The target is an anti-sigma factor antagonist from Streptomyces: MLPNRFDLVVSAQPDVTVVTVTGELDMTTCPYVTRATDDLTLKGQILALDLSALTYMDSSGLNVLLTLRNRAHAEDGVLHLCGVPRQALRVLDLTGTRNLFTLRPCLTP

The starting design is an 84-residue minibinder: MKKKEIYEELLKLVEIGEKDPSPETVLKAQEEAHKLVGGSKSLYEDSAKAHKEIKRKYPGEDVVFIARAFISAMVKVAKKQVDN

The two are predicted to dock like this:
Amino acid sequence: MLPNRFDLVVSAQPDVTVVTVTGELDMTTCPYVTRATDDLTLKGQILALDLSALTYMDSSGLNVLLTLRNRAHAEDGVLHLCGVPRQALRVLDLTGTRNLFTLRPCLTP
Amino acid sequence: MKKKEIYEELLKLVEIGEKDPSPETVLKAQEEAHKLVGGSKSLYEDSAKAHKEIKRKYPGEDVVFIARAFISAMVKVAKKQVDN
């Protein structure tokens, strides 16, 4: 894995779809998360975003996370944020949004 | 939205962040700036380059600092494109 490289991996399992985000989540990379999740069926599913390899997140990243949370809720699914690194937690805290998300430790298959 | 209009709106966002420098206000202004430059392909591309340069120049700086620098850089990018 190259440093500072953005990567996105989708892994579907019976009751959970894991989206692993590597690198920076900003104005240029957030659209990839949107595209990867737009075609997912979330009804009755856990959408787990594995953010443990995230190196940077700003307000664009937060907006994508909030949009996914609201969409998952509307579709009778749930969004889990897994392994959220310290820098991203700071963004959630600074914006007062931390309590809106279900935060989990890193996923263990 | 035309580039000149985007530039004028970006100036308003700089003023908002200057009047209220709280982290929440600055981060919200950054998101609005992202939306504005997304209305022009050339502004979006130059803004993305500027954002990468800021993050590279100031590694380890707080996200609020990066957001302030980014909004200021957006104004400069937009002014340059409007003037040309």
């Amino acid at each position: 894995m190259l440093p500072n490289r953005f990567d996105l991996v989708v892994s579907a399992q019976p009751d959970v779809t894991v989206v692993t985000v590597t690198g920076e989540l900003d104005m240029t990379t957030c659209p990839y998360v949107t595209r990867a999740t737009d075609d997912l069926t979330l009804k009755g599913q856990i959408l787990a975003l594995d953010l443990s390899a995230l190196t940077y997140m700003d307000s664009s990243g937060l907006n994508v996370l909030l949009t996914l949370r609201n969409r998952a809720h509307a579709e009778d699914g749930v969004l889990h944020l897994c392994g959220v690194p310290r820098q991203a937690l700071r963004v959630l805290d600074l914006t007062g949004t931390r309590n809106l998300f279900t935060l989990r430790p890193c996923l263990t298959p | 939205m035309k580039k000149k209009e985007i530039y004028e709106e970006l100036l308003k966002l700089v003023e908002i962040g200057e009047k209220d420098p709280s982290p929440e206000t600055v981060l919200k202004a950054q998101e609005e700036a992202h939306k504005l430059v997304g209305g022009s392909k050339s502004l979006y591309e130059d803004s993305a380059k500027a954002h990468k340069e800021i993050k590279r120049k100031y590694p380890g700086e707080d996200v609020v600092f990066i957001a302030r620098a980014f909004i200021s850089a957006m104004v400069k990018v937009a002014k340059k494109q409007v003037d040309n």

The site on the target combines loops around M27 and Y56 with helical stretches that include S59, N63, R90 and L94. All structures and outcomes here are computed, and none has been checked by experiment. Each trial alters the current lead, initially the starting design, and is compared with it.

What does H34D/A48V do? The variant ranks worse and cannot be placed reliably on the target. Binder H34 originally rests against target M27 and hydrogen-bonds to S60, while binder A48 grazes target M27 and T28. Losing the histidine ring may matter, but the two replacements cannot be judged separately.

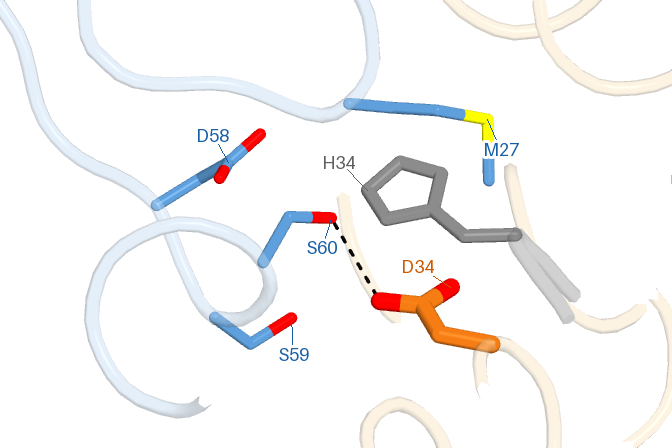
H34D is shown with the old side chain gray, the new one orange, and target M27, D58, S59 and S60 blue. Here and below, any dashes link polar atoms that lie close in one sampled model; some don't hold up in repeat predictions, and the text doesn't count them.

How does L27Y fare? It is a far poorer predicted binder, with no dependable pose. Binder L27 lies against target L94 and forms a backbone hydrogen bond to S59. A larger, partly polar tyrosine probably fits this hydrophobic spot badly.

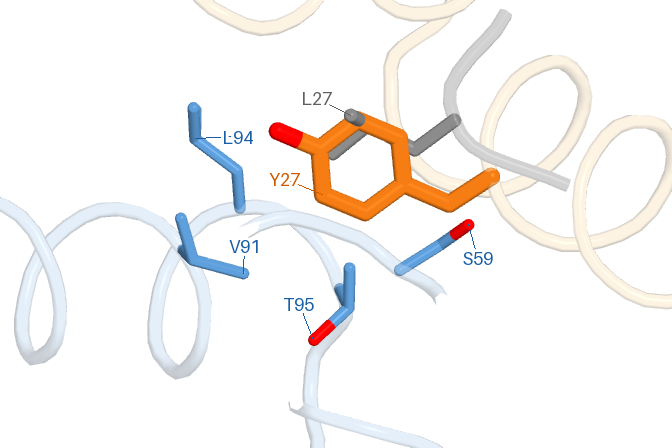
L27Y appears beside target S59, V91, L94 and T95.

What follows from Y44F/F70P? The predicted effect is strongly negative, and the pose becomes uncertain. Both original residues touch target M27, and Y44 hydrogen-bonds to its backbone. Phenylalanine lacks the hydroxyl for that bond, and proline may disrupt binder helix 4, so either could be responsible.

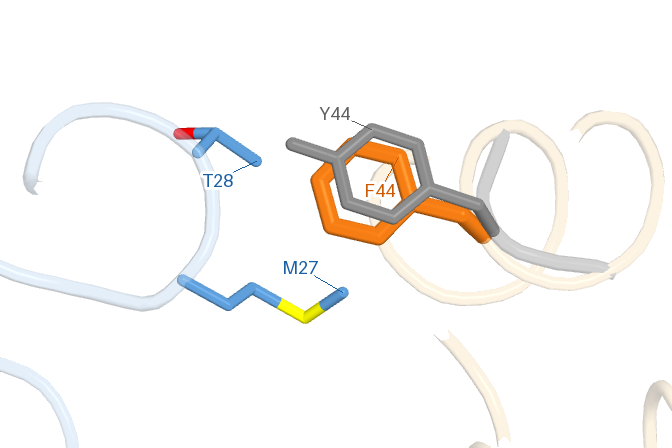
Y44F is overlaid on the earlier pose near target M27 and T28.

How does E24P/K35Q compare? It ranks far better and becomes the current lead. Binder position 24 only brushes target L94 before and after, and Q35 just reaches target N63, where lysine had no steady partner. Binder L27 and A48 gain packing with target T95 and M27, respectively. These modest shifts do not readily explain so large a gain.

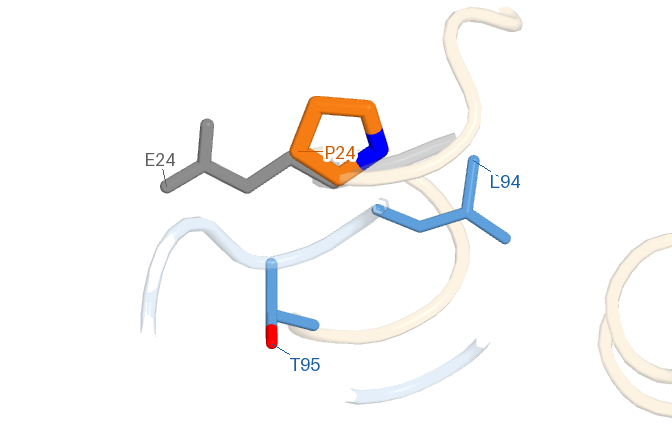
E24P is drawn with target L94 and T95.

What happens with V63P? It underperforms badly in silico, leaving no reliable pose. Binder V63, in helix 4, nestles against target Y56, D58 and V91. Proline likely disturbs both that fit and the local backbone.

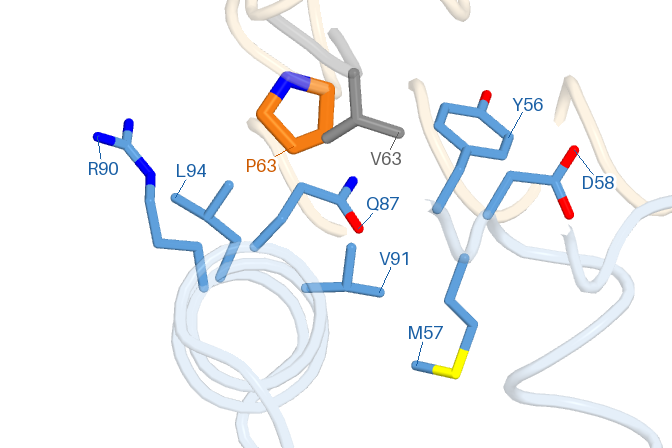
V63P is shown among target residues including Y56, D58 and V91.

And S47R/V63A? This pair is expected to be a much weaker binder, and its placement is unclear. Alanine trims the valine's packing surface, while a long, charged arginine replaces a serine that skims target M27. A cavity, crowding or both could be the cause.

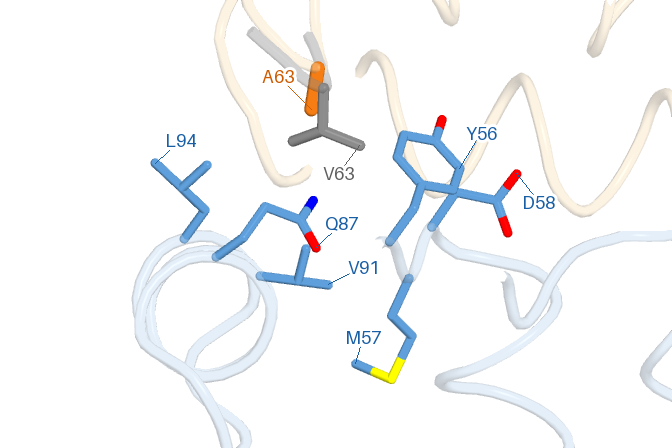
V63A is superimposed on the earlier pose beside target Y56, D58 and V91.

What is the effect of E31L? The variant is a far better predicted binder and takes over as the current lead. Binder E31 hydrogen-bonds to target S59, S60 and N63, whereas leucine packs against N63 and L66. Binder P24 and K28 also settle against target L94 and T95, respectively. Nonpolar packing apparently suits this spot better than a charge that must shed water to make its bonds.

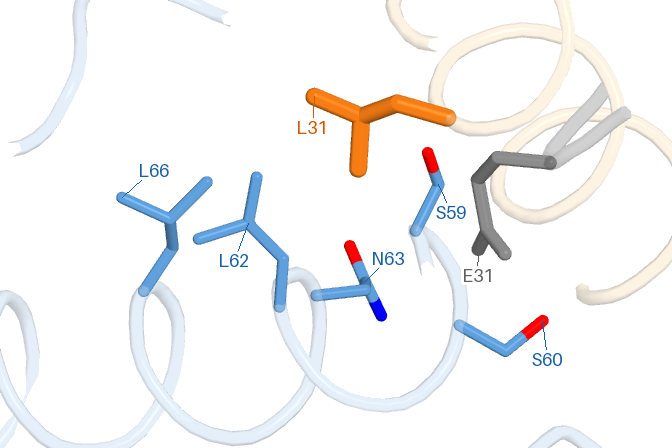
E31L faces target S59, S60, N63 and L66.

Where does L31I/V63A rank? It ranks far worse, without a trustworthy pose. The replacements reshape the side chain on target N63 and L66 and shorten the one on Y56 and D58. V63A is suspect, having now appeared in two poor variants, but neither isolates it.

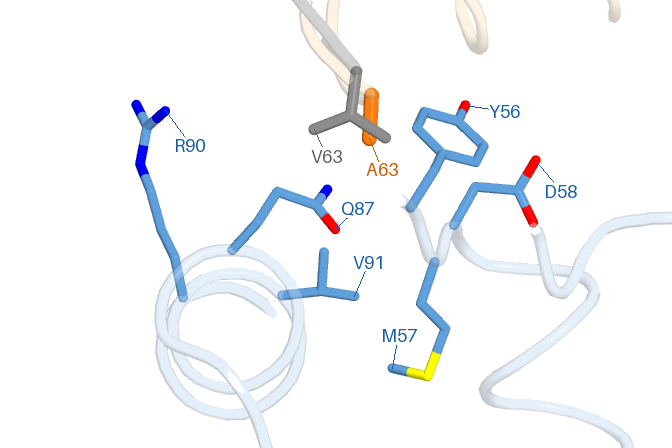
V63A appears near target Y56, D58 and V91.

How does L31N perform? It is expected to be a much weaker binder. Asparagine touches target S59 and N63 but gives up L66, and binder P24 and K28 lose their packing. Like the comparison with glutamate, this suggests that position 31 benefits from hydrophobic contact.

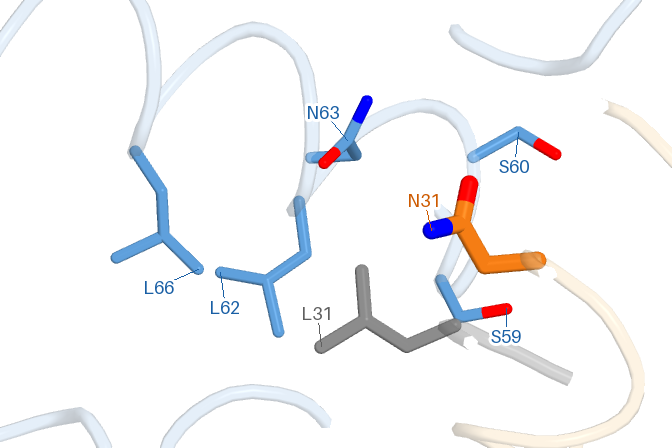
L31N is drawn with target S59, N63 and L66.

What does Q35L/H51R bring? Its predicted effect is sharply negative, and no firm pose emerges. In the current lead, Q35 hydrogen-bonds to target N63, while binder H51 leans on target D26 and hydrogen-bonds to D58. Leucine cannot keep the first bond and arginine may be too long for the second, though their shares are unknown.

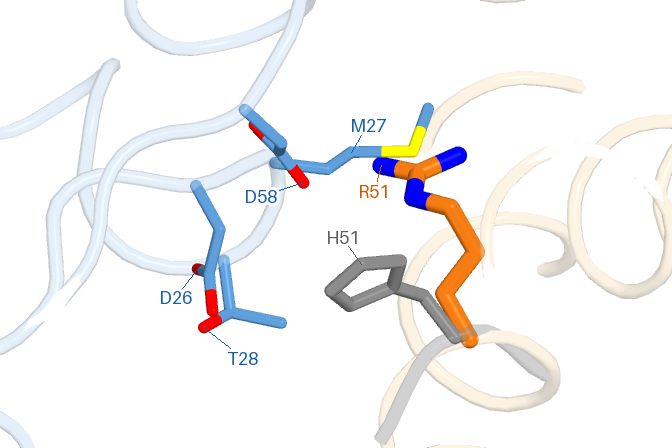
H51R is laid onto the earlier pose by target D26, M27, T28 and D58.

What about K55Y? It underperforms by a wide margin in silico. Binder K55 forms salt bridges with target E24 and D26 and lies along Y56. Tyrosine still touches E24 and Y56 but is uncharged, so the lost salt bridges are the likely cost.

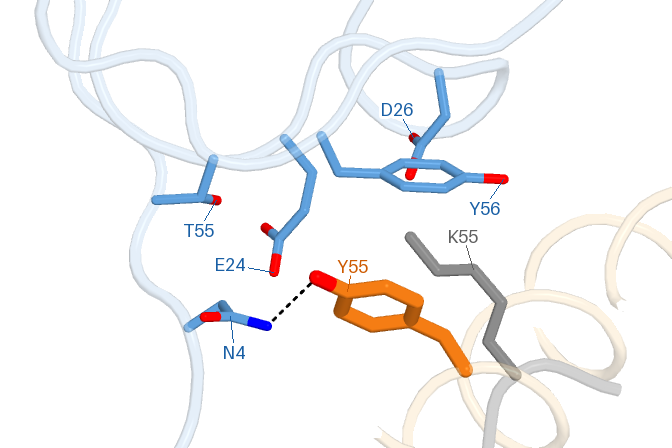
K55Y is shown near target E24, D26 and Y56.

How does K2S/Q30H turn out? It outperforms the current lead in silico, and both replacements are kept. Binder position 2 has no lasting target contact either way. H30 retains glutamine's packing with target D58 and S59 but hydrogen-bonds to S60 instead of S59, and binder H34 and K52 gain contact with target M27 and T28, respectively. Q30H is the likelier contributor, though untested alone.

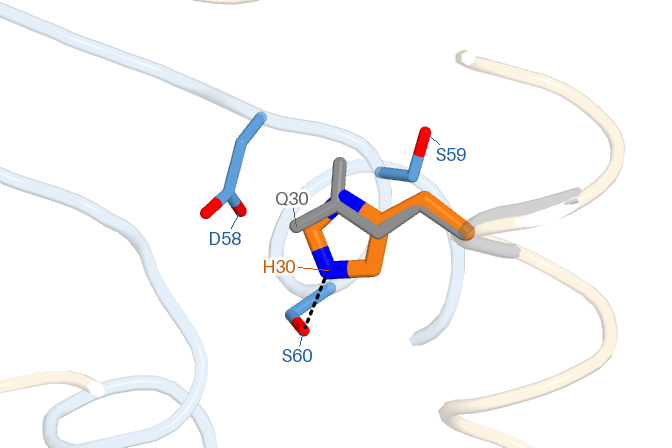
Q30H sits beside target D58, S59 and S60.

What comes of D62I/V63E? The result is a far poorer predicted binder. The salt bridge from binder loop residue D62 to target R90 disappears. Binder E63 forms its own with R90 and hydrogen-bonds to target Q87, but it also brings charge against target D58 and V91, which may outweigh those gains.

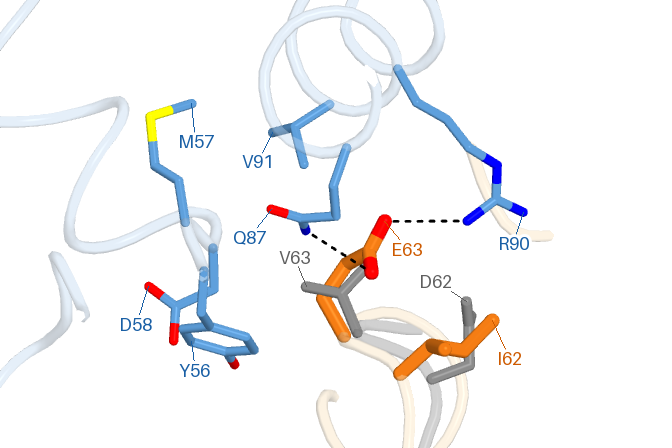
D62I and V63E appear with target D58, Q87, R90 and V91.

And D62Q/V63F? This variant ranks worse. Glutamine loses the bridge to target R90, while phenylalanine keeps target Y56 and V91, reaches Q87 and L94, and leaves D58. The ring's new contacts may not repay the lost charge pair, or its bulk may itself be a cost.

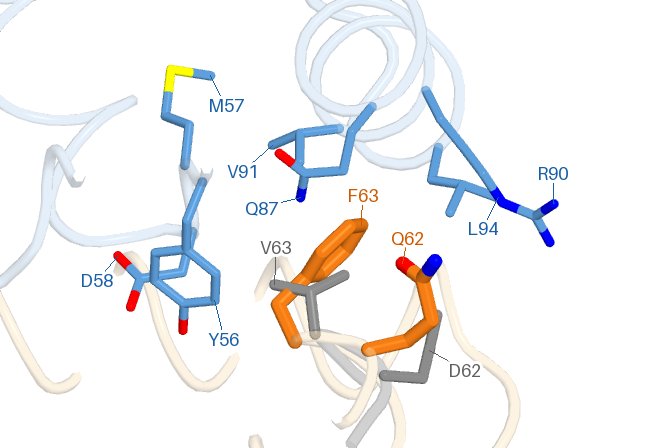
D62Q and V63F are drawn with target Y56, Q87, R90, V91 and L94.

What does K28G change? The ranking is about the same, so the current lead stays. Binder K28 rests on target T95 and glycine has no steady contact, suggesting that this packing adds little.

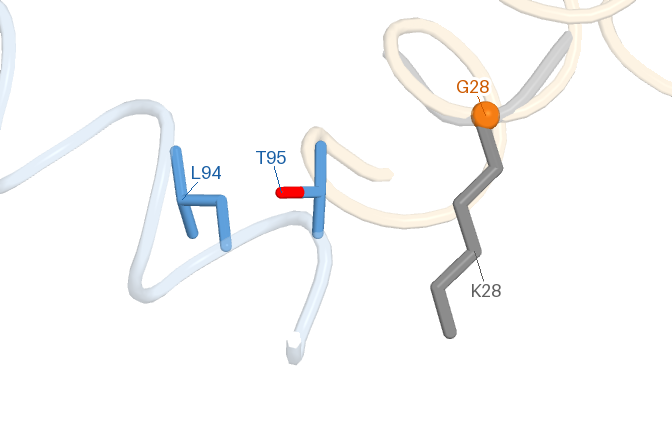
K28G is shown next to target L94 and T95.

How does F70H compare? Its predicted effect is roughly neutral, and it is not kept. Histidine covers target M27 as phenylalanine does, so either ring seems adequate.

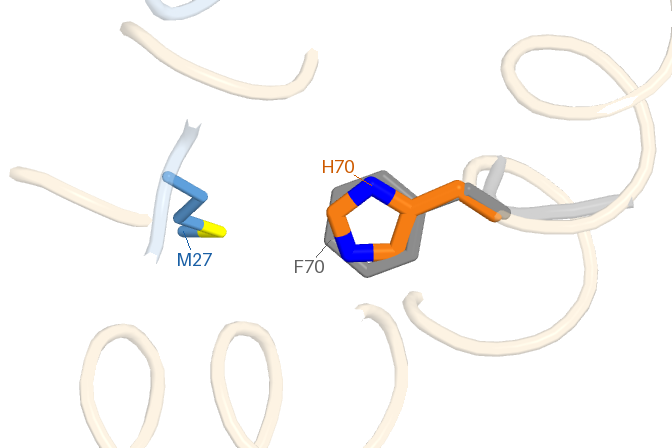
F70H appears beside target M27.

What results from H51Y? It performs about equally in silico, and the binder keeps H51. Tyrosine still lies against target D26, hydrogen-bonds to it instead of D58, and adds contact with T28, apparently an even trade.

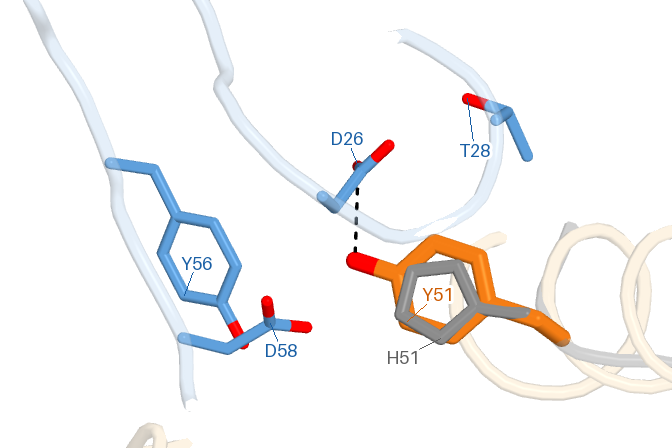
H51Y is drawn with target D26, T28, Y56 and D58.

The best design overall carries K2S/E24P/Q30H/E31L/K35Q and ranks far better than the start, with a confidently predicted interface: MSKKEIYEELLKLVEIGEKDPSPPTVLKAHLEAHQLVGGSKSLYEDSAKAHKEIKRKYPGEDVVFIARAFISAMVKVAKKQVDN

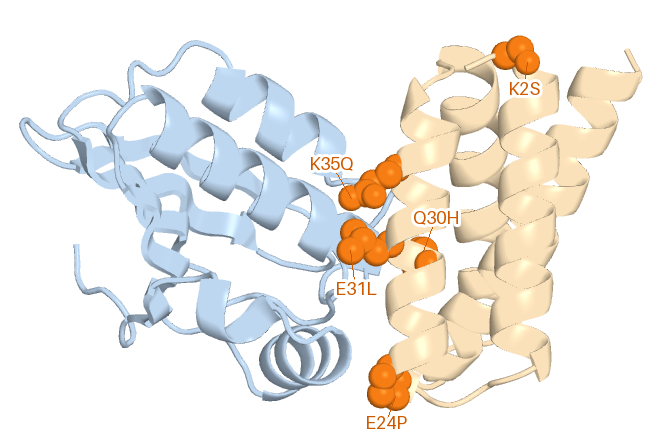
The whole final complex shows the target in pale blue, the binder in pale orange, and side chains that differ from the start as orange spheres.

Against this target, the predictions favor closely fitting nonpolar side chains at three binder positions: L27 on target L94, L31 on target N63 and L66, and V63 on target Y56 and V91. Binder H34, Y44 and F70 surround target M27 with rings. Complementary charges complete the interface, with binder K55 meeting target E24 and binder D62 meeting target R90.

The predictions also favor binder P24 by target L94, and hydrogen-bonding H30 and Q35 facing target S60 and N63, though each arrives as half of a pair. The binder tolerates glycine at 28, tyrosine at 51 and histidine at 70. The clearest choices to avoid are tyrosine at 27 or 55, glutamate or asparagine at 31, and proline at 63, and every paired replacement that removes V63 also ranks worse.